Student: The target is a bacterial phosphoribosyl-AMP cyclohydrolase: MTSIDELDWNDKGLLPAIVQDSDTGQVLMLAWVNEAALRRTFLTGEVHFWSRSRQTLWHKGETSGNTMVLAAAAYDCDGDALLFKVVPRGPACHTGNTSCFYTPLTFDDVVDPDSTRQAGEPVFQWSPEAAEGEDR

The starting design is a 71-residue minibinder: GRSEIVRQFHEAVEEFRREGMSEEQRAAVRQLQFDLGELMREADEESGEFSEAQLARVRQLFAELERLRNQ

Modelled complex:
């Protein structure tokens, strides 16, 4: 049994792929891959996904130029998620943000049904100790 | 095959990163990774191999990586 046989594709033939900057460690985005997209990613050295809405292969950044070179890949212990470590040419998010994970989800957003905070409104950012002592 | 060569290149980059890189070295290494990506895009998908001309380019990328590591 090869490593590829350990992958546990879902009932639509897909796996989620977490995309991480190979240099900074920042998580950039998550998208879905089928076997064809995984194969294209390794053959070309650039990240490909499967677009569920378009039902086609999606070469990340083909139009914008914000492609991602594949530096390494792994799968999780259950074989039902992938990790791509990448070298991005530009922002991962179509909004222009480096990462698609730029909107916080707060405790009150989850537990308070009467929360009036609208998506996209500024929130107080936590000032984690790592942020003060590391990257900006 | 070419997949193993690409893996070895990126693994060498990770070793270098663990040793430490200056900002100039990071930028230079990133460009080498992009250059390898271009060679991958140009390679014949069906053969699984780089051509001789492409292998010559790959050797140049490895040599430059080693030069940067030895600065």
């Amino acid at each position: 049994m090869t490593s590829i046989d350990e992958l546990d594709w879902n009932d639509k033939g897909l796996l989620p792929a977490i995309v991480q900057d190979s240099d900074t460690g920042q998580v950039l985005m998550l998208a879905w891959v089928n076997e064809a997209a995984l194969r294209r990613t390794f053959l070309t050295g650039e990240v490909h996904f499967w677009s569920r809405s378009r039902q086609t292969l999606w070469h990340k950044g083909e139009t914008s130029g914000n492609t991602m070179v594949l530096a390494a890949a792994a799968y999780d212990c259950d074989g039902d998620a992938l990790l791509f470590k990448v070298v991005p040419r530009g922002p991962a998010c179509h909004t222009g943000n480096t990462s698609c994970f730029y909107t916080p989800l707060t405790f009150d957003d989850v537990v308070d049904p009467d929360s009036t905070r609208q998506a996209g409104e500024p929130v107080f950012q936590w000032s984690p100790e790592a942020a003060e002592g590391e990257d900006r | 095959g070419r997949s193993e060569i690409v893996r070895q290149f990126h693994e060498a980059v990770e070793e270098f990163r663990r040793e430490g890189m200056s900002e100039e070295q990071r930028a230079a290494v990133r460009q080498l990774q992009f250059d390898l990506g271009e060679l991958m895009r140009e390679a014949d998908e069906e053969s699984g191999e780089f051509s001789e001309a492409q292998l010559a380019r790959v050797r140049q990328l490895f040599a430059e990586l080693e030069r940067l590591r030895n600065q």

How does it sit on the target?

Tutor: All structures and binding outcomes here are computed, and no experiment supports them. Two binder helices meet the target. On the first, H10 hydrogen-bonds to the backbone of target L70 and rests against A71, while binder R17 forms a salt bridge with D23 in a target loop. On the second, R26 also pairs with D23, R30 and Q33 lean on V87 in a target strand, and F34 covers target V69, V87, P88 and R89. Further along, binder M40 lies against target T44 and G45, and binder R41 and E45 pair with target E46 and R40, respectively.

Student: What does Q33E/F34I do?

Tutor: It is predicted to diminish binding sharply. It puts a charge beside target V87 and removes the aromatic ring covering that largely nonpolar patch. Either could hurt, but the mutant has no reliable placement from which to read new contacts.

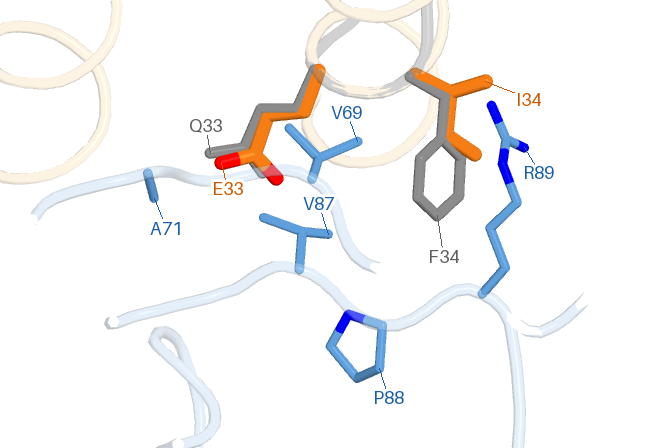
Q33E/F34I overlaid on the earlier pose near target V69, V87, P88 and R89, with old side chains gray, new ones orange and target residues blue. Throughout, dashed lines are the polar contacts of just the one model drawn; the discussion ignores those that don't recur across predictions.

Student: And R2L/M40Q?

Tutor: Predicted binding is greatly diminished. Binder R2 only grazes target L43, whereas M40 rests on target T44 and G45. A polar glutamine may suit that spot poorly, though the two replacements cannot be separated and the mutant's position is uncertain.

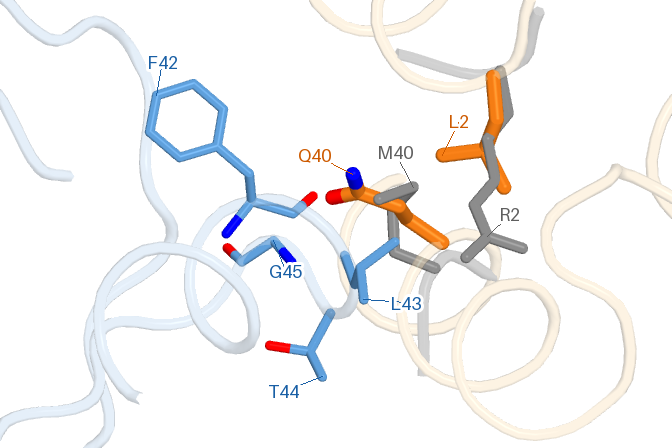
R2L/M40Q overlaid on the earlier pose, with target F42, L43, T44 and G45.

Student: How about R26P/Q33M?

Tutor: That pair is also predicted to diminish binding severely, leaving no dependable pose. Proline cannot replace the salt bridge to target D23 and may disturb the second helix. What methionine does beside target V87 remains unclear.

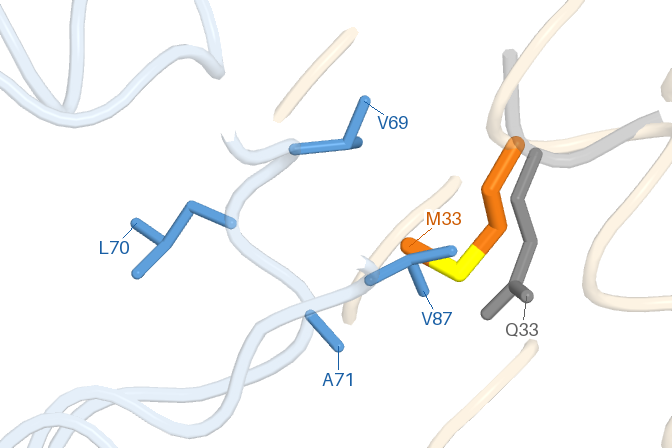
Q33M beside target V69, L70, A71 and V87.

Student: What happens with R30H/E45I?

Tutor: Binding is predicted to diminish a great deal. The long arginine on target V87 becomes a shorter ring, and the acid paired with target R40 becomes nonpolar. Both are plausible costs, but the new contacts are unresolved.

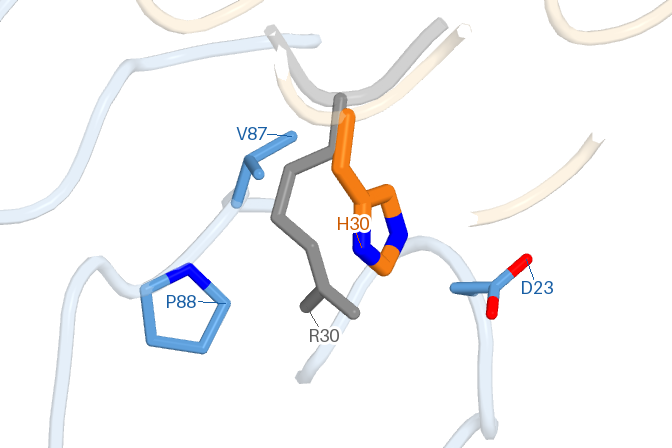
R30H with target D23, V87 and P88.

Student: What about R17K/Q33E?

Tutor: It is predicted to diminish binding strongly, with no clear docking arrangement. Lysine keeps the charge facing target D23 but lacks arginine's broad hydrogen-bonding group. Since Q33E again brings an acid beside target V87, lysine alone cannot be blamed.

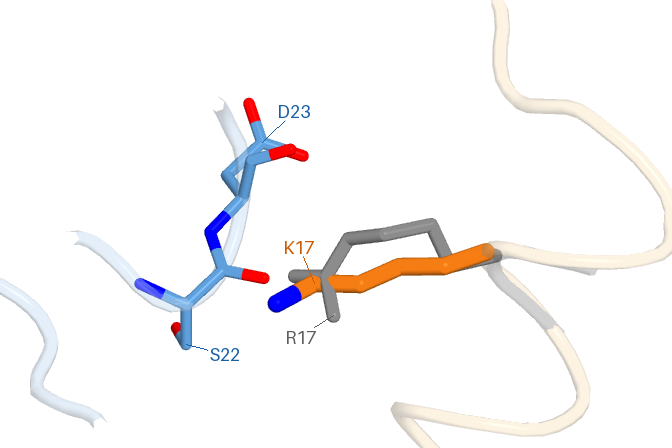
R17K superimposed on the earlier pose near target S22 and D23.

Student: And R26H/M40L?

Tutor: Modelled binding diminishes steeply, and the mutant cannot be placed with confidence. Histidine is shorter than arginine and mostly neutral, so it probably pairs poorly with target D23. Branched leucine may also fit target T44 and G45 less well than flexible methionine.

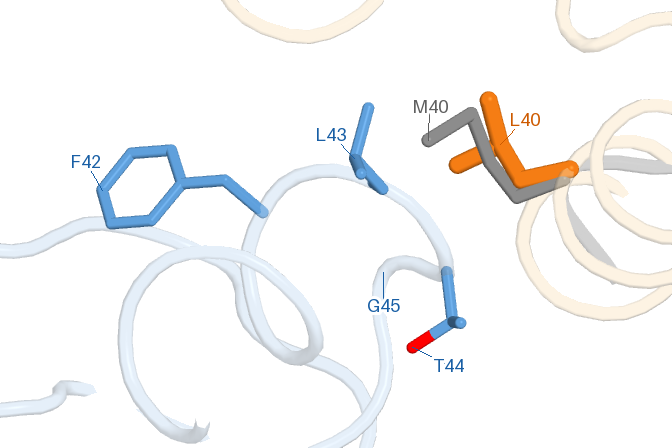
M40L on the earlier pose, with target F42, L43, T44 and G45.

Student: What does R26F do by itself?

Tutor: That single replacement is predicted to diminish binding drastically. No trustworthy pose emerges, but phenylalanine cannot form a salt bridge with target D23. Losing that pairing could also help explain the proline and histidine mutants.

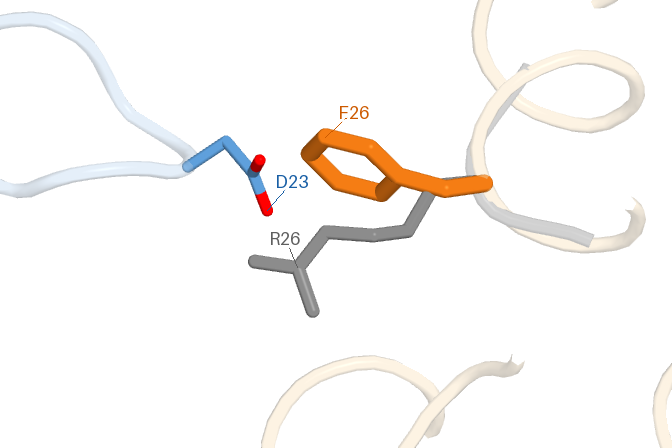
R26F overlaid on the earlier pose beside target D23.

Student: What about S3I?

Tutor: It is predicted to boost binding greatly. Serine, near the start of the first helix, has no consistent partner, while isoleucine nestles against F42 and L43 on a target helix. Burying these nonpolar surfaces probably adds an anchor. Elsewhere, the salt bridge to target R40 passes from binder E45 to D44. This becomes the best design so far, and S3I is carried forward.

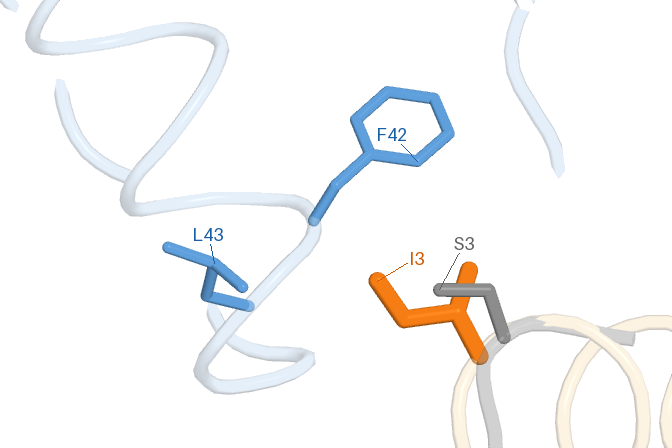
S3I beside target F42 and L43.

Student: On that background, what does R26Y/D44A do?

Tutor: It is predicted to diminish binding heavily relative to the best design so far. The pair removes the charges that meet target D23 and R40, and the placement becomes uncertain. Given R26F, the tyrosine could be enough to account for this.

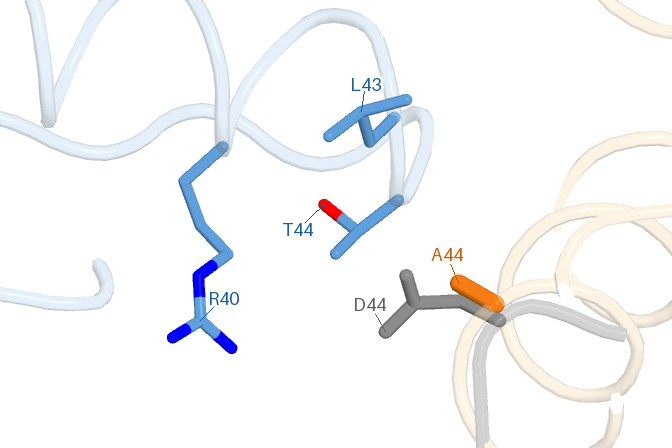
D44A near target R40, L43 and T44.

Student: And R26Y/M40K?

Tutor: Again, predicted binding is much diminished, with no settled pose. Besides giving up an arginine at target D23, this mutant puts a charge where methionine touches target T44. The lysine's own share is unknown.

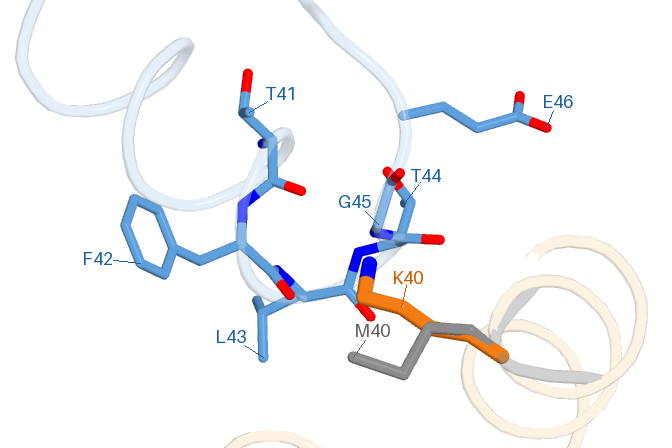
M40K laid onto the earlier pose, with target T41 through E46.

Student: How does M40V fare alone?

Tutor: It is predicted to diminish binding sharply. Valine still touches target T44, as methionine does, so the contacts do not explain the loss. Perhaps its short, branched side chain fits less closely or supports the helix less well.

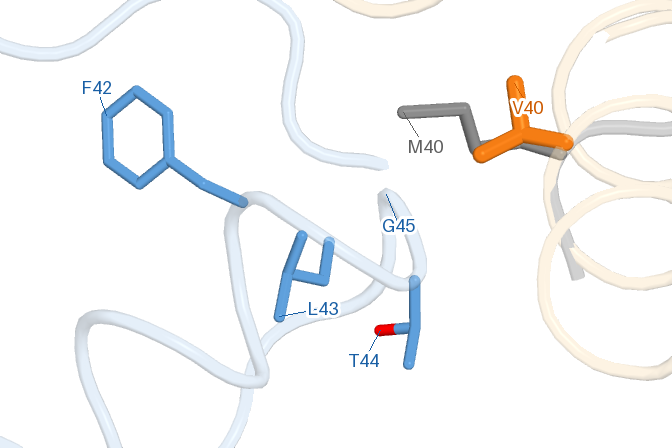
M40V with target F42, L43, T44 and G45.

Student: What about H10R/F34L?

Tutor: Together they are predicted to diminish binding greatly. Arginine keeps histidine's hydrogen bond to target L70 and contact with A71, and also rests on L70. Leucine retains target V87 and R89 but misses V69 and P88. Binder I3 slips off target F42, and binder R26 takes over R17's close packing against target D23. Reduced coverage at position 34 is a plausible cause, though neither replacement is isolated.

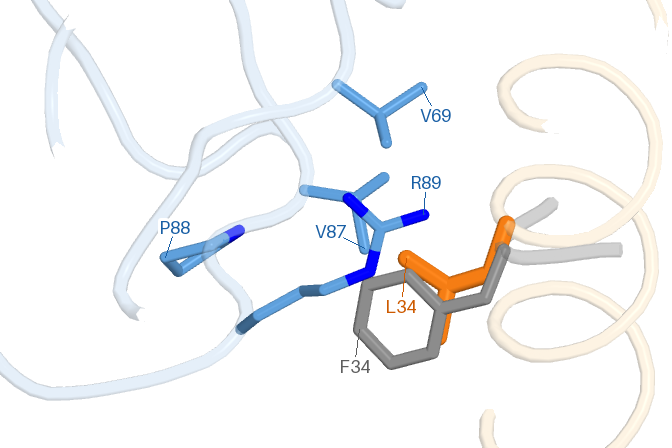
F34L against target V69, V87, P88 and R89.

Student: And H10Q/M40Q?

Tutor: Binding is predicted to diminish severely, and the new contacts cannot be read reliably. Glutamine may fail to reproduce histidine's fit at target L70 and A71, methionine's fit at target T44, or both.

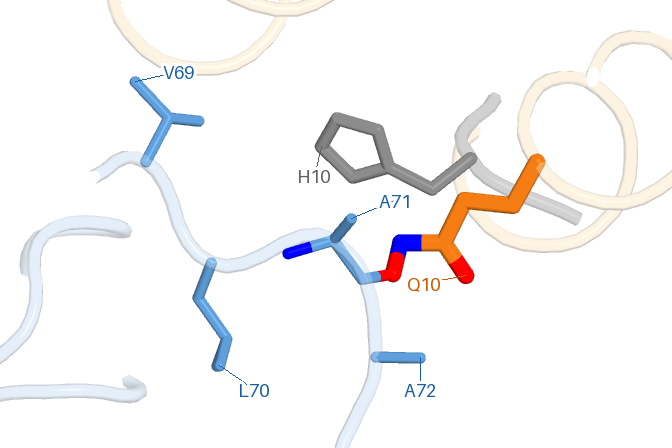
H10Q beside target V69, L70, A71 and A72.

Student: What does R30Y do?

Tutor: It strongly diminishes predicted binding. In the best design so far, R30 hydrogen-bonds to the backbone of target P88. A stiffer tyrosine may be unable to make that bond, although this mutant has no convincing pose to confirm it.

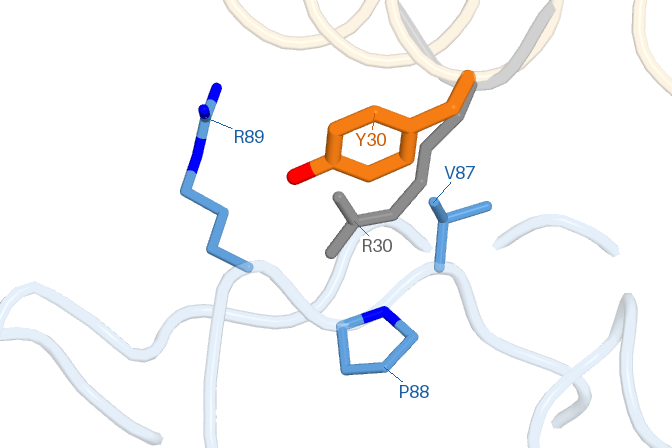
R30Y superimposed on the earlier pose near target V87, P88 and R89.

Student: How about R17F?

Tutor: Expected binding is drastically diminished, and the docking is unresolved. R17 lies against target D23, pairs with its charge and hydrogen-bonds to the backbone of target S22. Phenylalanine supplies bulk but neither polar interaction, which likely explains the loss.

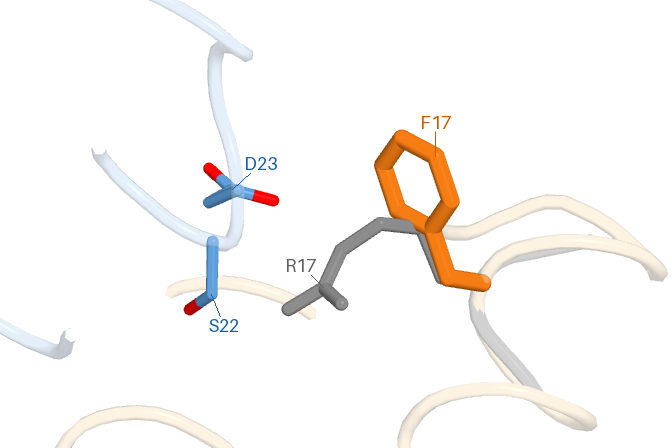
R17F on the earlier pose beside target S22 and D23.

Student: And R30L?

Tutor: Leucine is predicted to diminish binding by a wide margin, again without a reliable placement. Its side chain cannot hydrogen-bond to target P88. Taken with histidine and tyrosine, this suggests the position needs arginine's reach and polar tip.

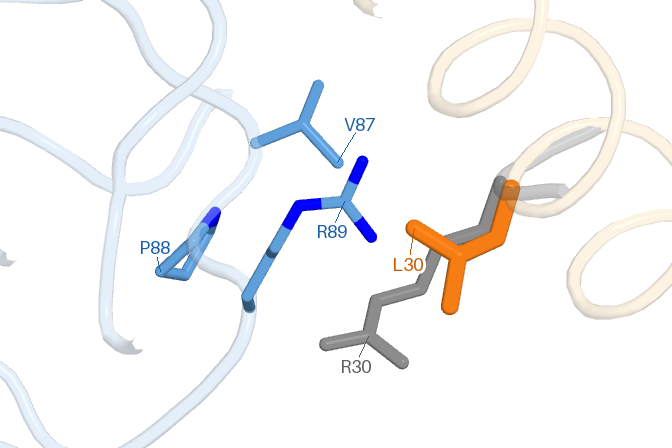
R30L overlaid on the earlier pose, with target V87, P88 and R89.

Student: What happens with E38D/D44S?

Tutor: The pair is predicted to boost binding. On the second helix, the shorter D38 keeps the salt bridge that E38 makes with target R89. S44 gives up the pairing with target R40 and rests against target T44, while binder F34 gains a backbone hydrogen bond with target R89. Smaller side chains may let the helix seat more closely, but neither can take the credit alone. Both are carried forward in the best design so far.

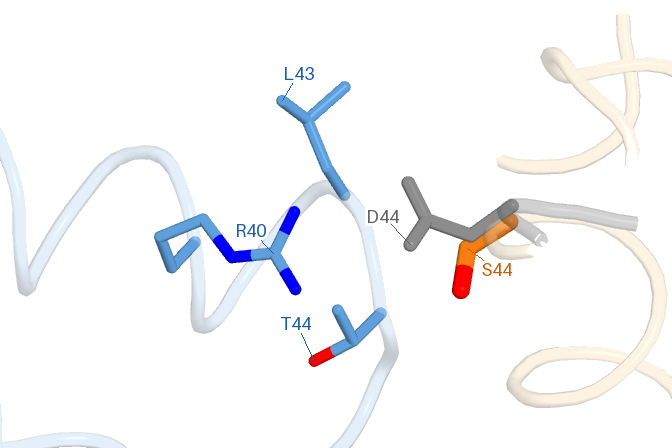
D44S near target R40, L43 and T44.

Student: From there, what does H10R/S44A do?

Tutor: It is predicted to diminish binding steeply. Locally little is lost: arginine keeps the contacts with target L70 and A71 and adds packing on L70, and alanine still touches target T44. Binder M40 even gains target G45, and the backbones of binder R41 and target T44 form a hydrogen bond. However, binder R17 loses its hydrogen bond to target S22 and its packing on D23. Both mutants containing H10R loosen R17, so the larger residue may shift the first helix, though it never appears alone.

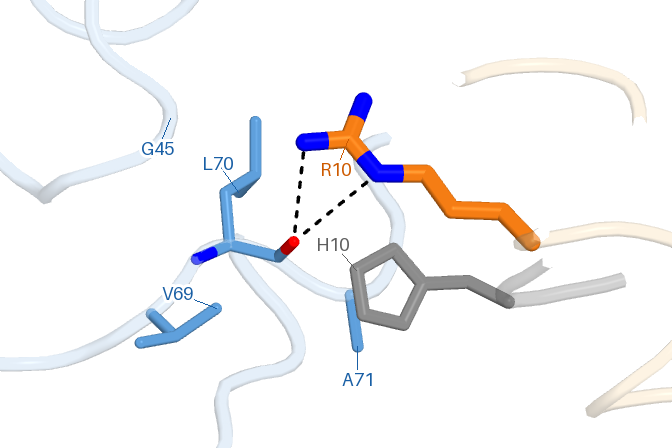
H10R with target G45, V69, L70 and A71.

Student: Which design is best overall?

Tutor: The one carrying S3I/E38D/D44S. It has a confidently modelled interface and is predicted to bind far better than the start: GRIEIVRQFHEAVEEFRREGMSEEQRAAVRQLQFDLGDLMREASEESGEFSEAQLARVRQLFAELERLRNQ

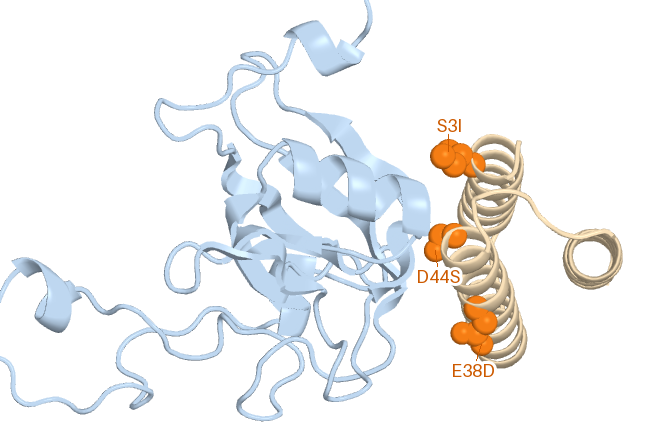
The whole final complex, with the target pale blue, the binder pale orange and side chains that differ from the start as orange spheres.

Student: So what does this target want from a binder?

Tutor: The predictions favor a nonpolar side chain at binder position 3, where isoleucine meets target L43, and arginines at 17 and 26 facing the acidic target D23. They also favor arginine at 30, beside target V87 and P88, and methionine at 40 against target T44. Single replacements support each of these choices.

The evidence elsewhere comes from pairs and is less certain. It favors keeping binder H10 at the backbone of target L70, neutral Q33 on target V87, and aromatic F34 across target V87, P88 and R89. It also favors a short acid at binder 38 for target R89, together with a small serine at 44 against target T44. In the final design, binder R2 hydrogen-bonds to the backbone of target L43 and binder R41 pairs with target E46, though their individual worth is untested.

The predictions argue against trading the arginines at 17, 26 or 30 for aromatic or nonpolar residues, and against shortening M40 to valine. They also suggest caution with arginine at 10 or a smaller residue at 34. A replacement can keep its local contacts and still diminish predicted binding, so the fit of both helices needs to be judged together.